Scientist: The target is the G domain of the GTPase Era from Campylobacter lari: KSGFVSIVGRTNAGKSSILNSLLEEKIAMVSHKQNATRRKINAIIMHEKNQVIFIDTPGLHASSKAINQLMIDLAIKSIADCDVILFVASIYDDIIDYENFLKLNPKVPHIVLINKVDLADKKTLLSKLAQYNQFSSYFSAIIPYSIKQKFHKKILLDELVKYLPE

The starting nanobody, numbered sequentially, is: EVQLLESGGGEVQPGGSLRLSCAASGFLSDVFMSSWYRQAPGKQREWVSTIDRDGDTAYAESVKGRFTISRDNAKNTLYLQMSSLRAEDTAVYYCAAVKRPGPGYEYVYRPGLVYWGQGTLVTVKP

Colleague: All structures and binding effects here are computed predictions, not laboratory measurements.

Scientist: What does E106D in the binder's CDR3 do?

Colleague: Predicted binding is unchanged, so the parent sequence stays. E106 only grazes target P144, and the shorter aspartate has no lasting contact. Nearby, binder Y105 replaces Y107 against target I155.

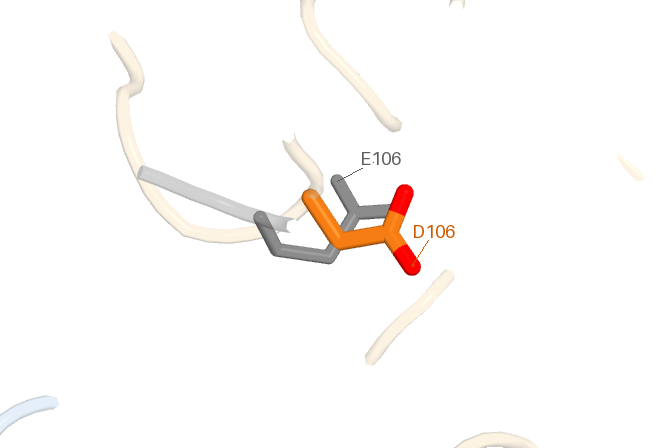
E106D is shown with the old side chain gray and the new one orange; target residues, blue in close-ups, are too distant to appear here. Each close-up shows one of several predicted models, with close polar atoms joined by dashes; only those that persist from model to model count as bonds in the text.

Scientist: And E106D together with R53S in CDR2 and G112S in CDR3?

Colleague: Predicted binding is improved, and this becomes the parent sequence. None of these positions holds a steady contact before or after, though binder Y107 gains a hydrogen bond to target K122. Since E106D alone is neutral, the gain presumably involves one or both serines, but the contacts leave the cause unclear.

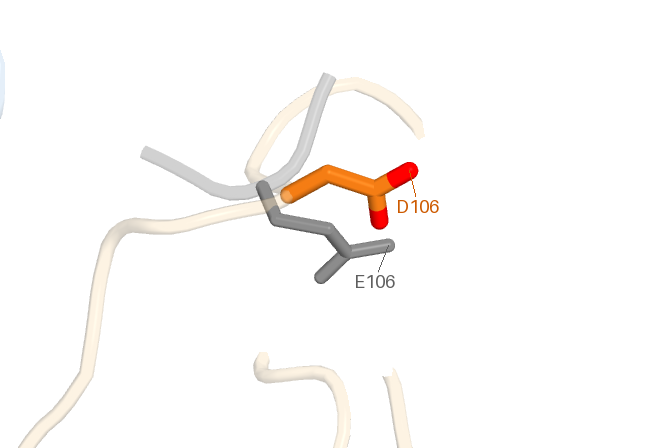
E106D appears with no target residue near enough to draw.

Scientist: What about M33S in CDR1 with D52L in CDR2?

Colleague: Computed binding holds level, and neither edit is kept. Serine loses methionine's packing on target L129 and A130. Leucine gives up the salt bridge to target K122 and lies against K123 and L126. The binder shifts, and new contacts may offset the losses.

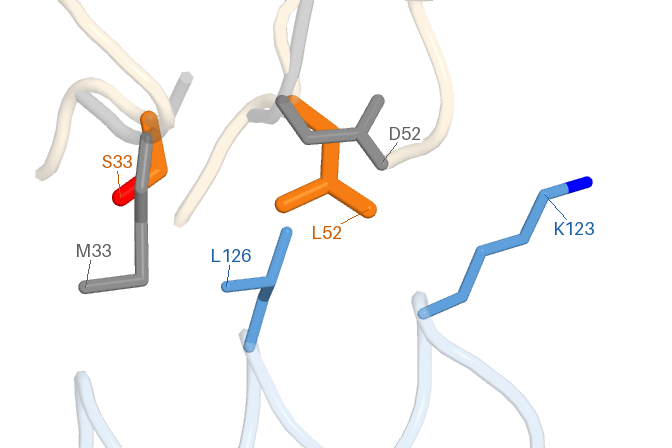
D52L and M33S are shown by target K123 and L126, with the old binder overlaid on the new pose.

Scientist: Suppose CDR1 takes L28I, M33F and S34T.

Colleague: That leaves predicted binding unchanged, and the parent sequence stands. Phenylalanine keeps methionine's contacts with target L129 and A130 and adds L126, while the other edited residues have no stable partner. Covering more of this hydrophobic helix face brings no evident gain.

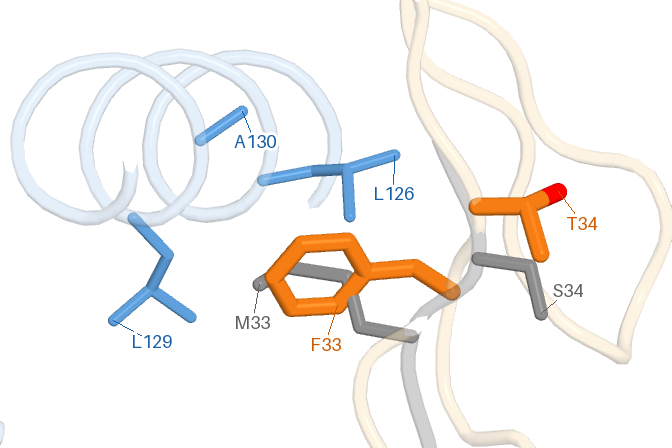
M33F and S34T are shown with target L126, L129 and A130.

Scientist: How do V108W and P111M in CDR3 fare?

Colleague: Computed binding stays about the same, so both are dropped. Tryptophan retains valine's packing on target I143 and I155 and reaches E159. Proline rests on target S136, F139 and S140, whereas methionine touches S136 and S137 and forms a backbone hydrogen bond with S140. The extra bulk seems merely tolerated.

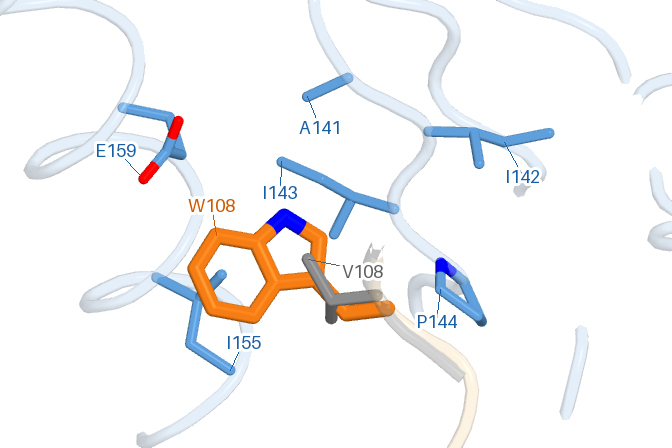
V108W is shown among target residues including I143, I155 and E159.

Scientist: What happens with D52V in CDR2, plus Y109W and R110S in CDR3?

Colleague: Predicted binding is reduced, and the variant is discarded. Binder D52 loses its salt bridge to target K122, and binder R110 its bridge to target E159. Tryptophan keeps the backbone pairing with target I142 but loses tyrosine's hydrogen bonds to the backbone of L129 and N133. Lost charge pairing is a plausible cause, though no edit is isolated.

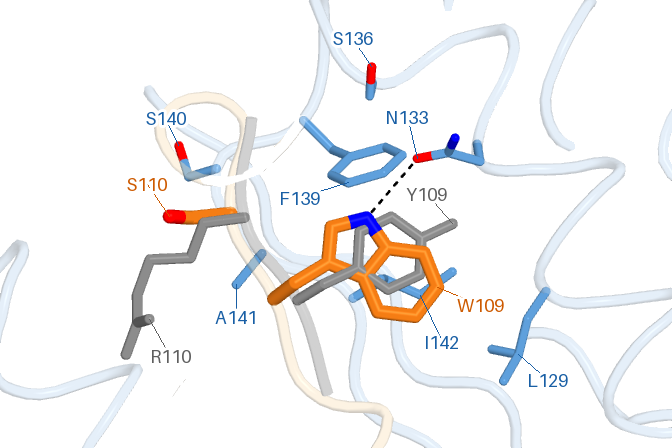
Y109W and R110S are shown with target residues including L129, N133, S140 and I142.

Scientist: And D54K and D56W in CDR2, with G104Y in CDR3?

Colleague: Computed binding goes down, so these are not carried forward. Both aspartates form salt bridges with target K122. The new lysine finds no partner, and tryptophan only leans on target K122 and K123. Tyrosine adds hydrogen bonds to target E159 and K162, where glycine merely brushed F151 and I155. Trading acids for a positive charge near lysines may outweigh that addition.

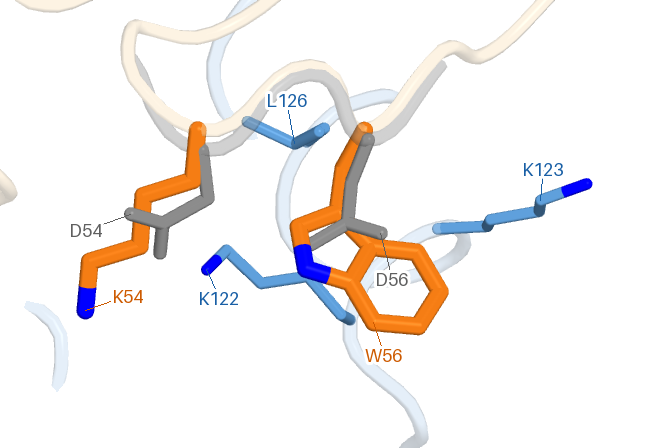
D56W and D54K are shown with target K122, K123 and L126.

Scientist: What of D52W, D56Y and R110L?

Colleague: Predicted binding is unchanged, and so is the parent sequence. Each position loses a salt bridge, but in a shifted pose tryptophan packs against target L126 and L129, tyrosine against K122 and L126, and leucine against I143 and E159. Packing can apparently substitute for some charge pairing.

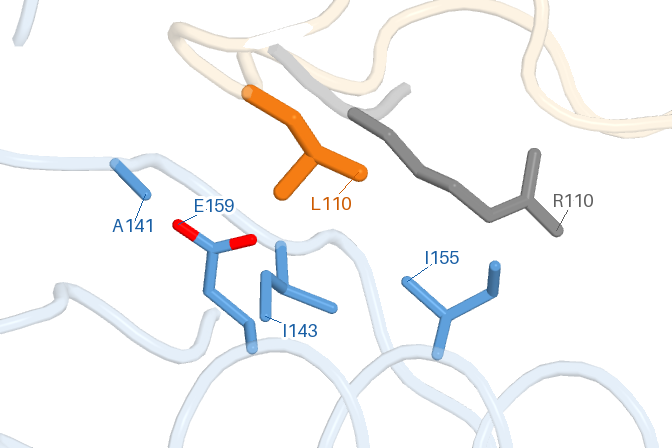
R110L is shown by target A141, I143, I155 and E159, with the old binder overlaid on the new pose.

Scientist: What does V98L in CDR3 do alone?

Colleague: Computed binding goes up, and the edit joins the parent sequence. Both valine and leucine only skim target N133, so direct contact does not explain it. Binder Y109 gains packing on target P144, suggesting that the longer side chain may alter how the loop sits.

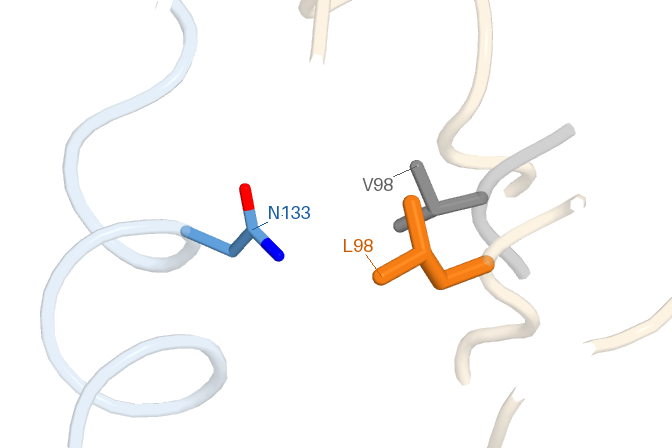
V98L is shown beside target N133.

Scientist: How about M33V, D56V and L98E?

Colleague: There is no real change in predicted binding, and none is retained. Binder position 33 moves from target L129 and A130 to L126. Position 56 exchanges its salt bridge with target K122 for packing on K123. Glutamate hydrogen-bonds to target N133, which leucine hardly reached, perhaps balancing that loss.

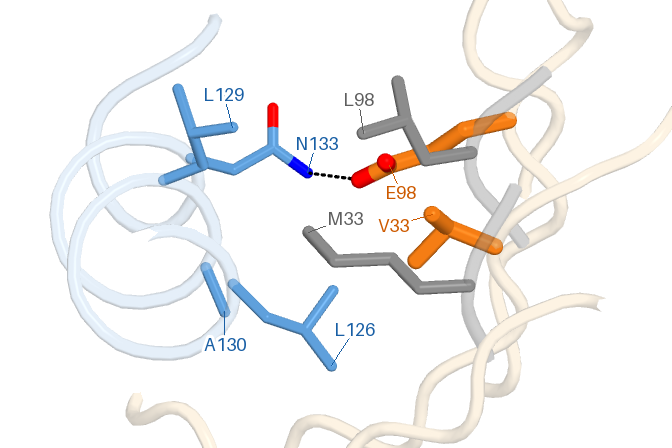
M33V and L98E are shown with target L126, L129, A130 and N133.

Scientist: And L98H, V108R and P111W, all in CDR3?

Colleague: Predicted binding is reduced, so the parent sequence stays. Histidine gains a hydrogen bond to target N133, but arginine loses valine's hydrophobic contact with I143. Tryptophan leaves proline's site around target F139 for L129, N133 and I142. The pose shifts, and binder Y109 loses its packing and its backbone bond to target I142. Tryptophan may be displacing it, although any of the edits could contribute.

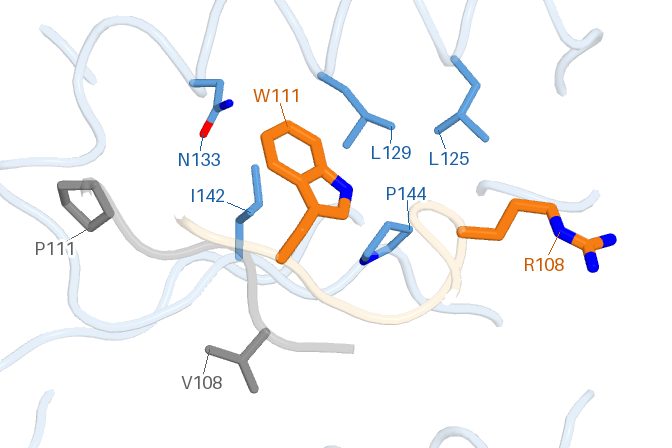
P111W and V108R are shown by target L125, L129, N133, I142 and P144, with the old binder overlaid on the new pose.

Scientist: What follows from Y105M and Y109F in that loop?

Colleague: Computed binding is much the same, and neither is adopted. Binder position 105 has no persistent contact either way. Phenylalanine preserves the packing on target L129 and P144 and the backbone bond with I142, so tyrosine's hydroxyl looks dispensable.

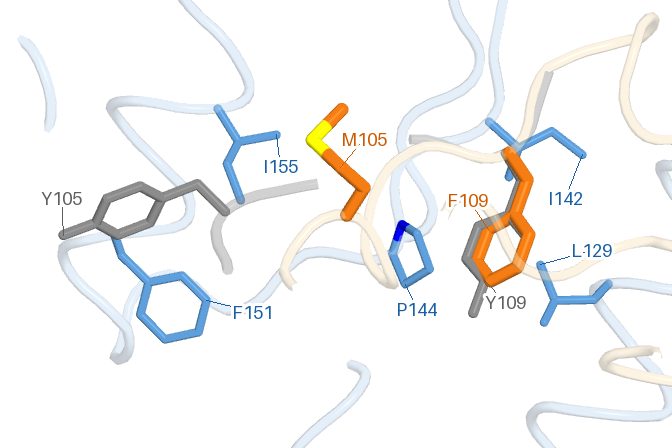
Y109F and Y105M are shown with target L129, I142, P144, F151 and I155.

Scientist: And nearby Y107V?

Colleague: Predicted binding is unchanged, and tyrosine stays. Its ring lies against target F151 and I155, while the smaller valine only brushes I142, I143 and P144. That aromatic contact seems to contribute little.

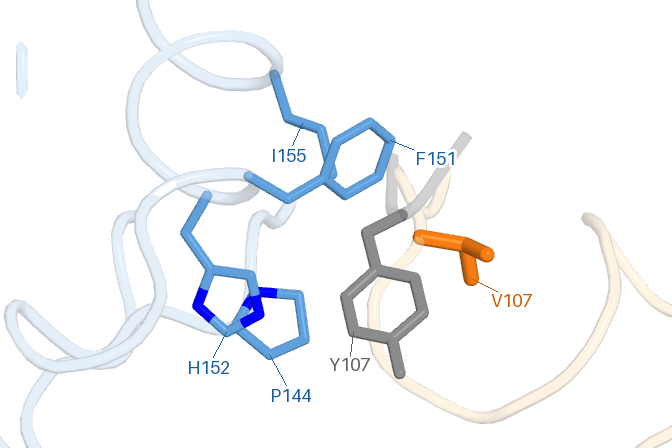
Y107V is shown with target P144, F151, H152 and I155.

Scientist: What about M33S paired with T57S in CDR2?

Colleague: Computed binding goes up, making this the parent sequence. Binder S33 sits against target L126 instead of L129 and A130, and position 57 loses a faint touch on target K123. Binder D52 and D56 lose their salt bridges to target K122, while binder S53 gains a hydrogen bond to it and framework Q44 gains one to target Q134's backbone. Smaller side chains may let the binder settle differently, but M33S is neutral alongside D52L, and neither edit earns sole credit.

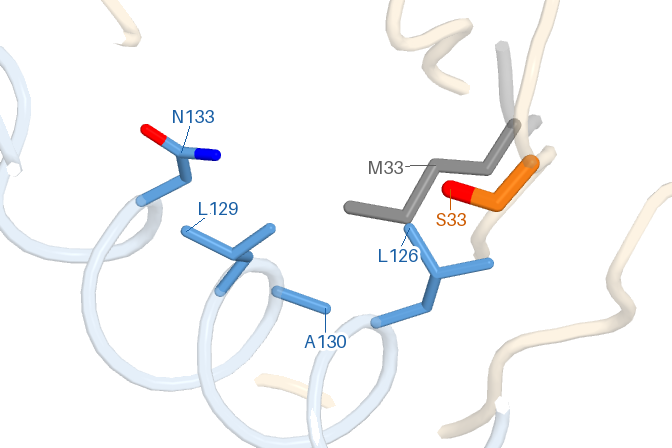
M33S is shown with target L126, L129, A130 and N133.

Scientist: And V31I in CDR1, with the reversal S57T?

Colleague: Predicted binding holds steady, so neither is kept. Binder position 31 has no stable contact either way, and threonine again grazes target K123. This hints that M33S matters more than T57S in the preceding gain.

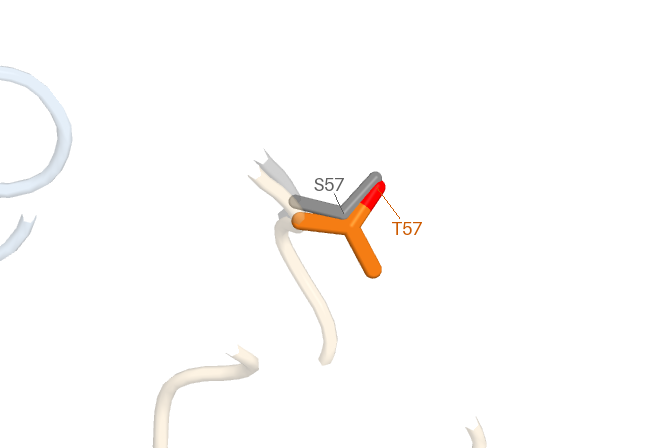
S57T appears with no target residue close enough to draw.

Scientist: Which design is best overall?

Colleague: The one carrying M33S, R53S, T57S, V98L, E106D and G112S, whose predicted binding is greatly improved over the start, with a confidently modelled interface: EVQLLESGGGEVQPGGSLRLSCAASGFLSDVFSSSWYRQAPGKQREWVSTIDSDGDSAYAESVKGRFTISRDNAKNTLYLQMSSLRAEDTAVYYCAALKRPGPGYDYVYRPSLVYWGQGTLVTVKP

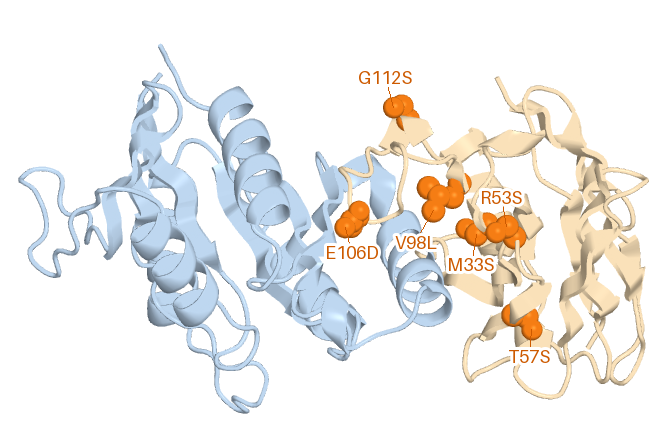
The final complex shows the target in pale blue, the binder in pale orange and the changed side chains as orange spheres.

Scientist: So what does this target want from a binder?

Colleague: The predictions favor an aromatic ring at binder position 109, packed against target L129 and P144, with its backbone paired to I142. Beside it, compact nonpolar V108 and P111 cover target I143 and F139, and binder R110 pairs with target E159. Framework Y37, W47 and Q44 supply aromatic packing and hydrogen bonds along target A130 to F135. Target K122 is met by the binder's acidic D54 and polar S53. Leucine is favored at binder position 98, and probably serine at 33.

The combinations to avoid are those that strip the acids from binder positions 54 and 56, remove salt bridges without replacement packing, or dislodge binder Y109. These cautions are inferred from grouped edits, which also suggest that extra bulk at positions 33, 108 and 111 offers no predicted benefit.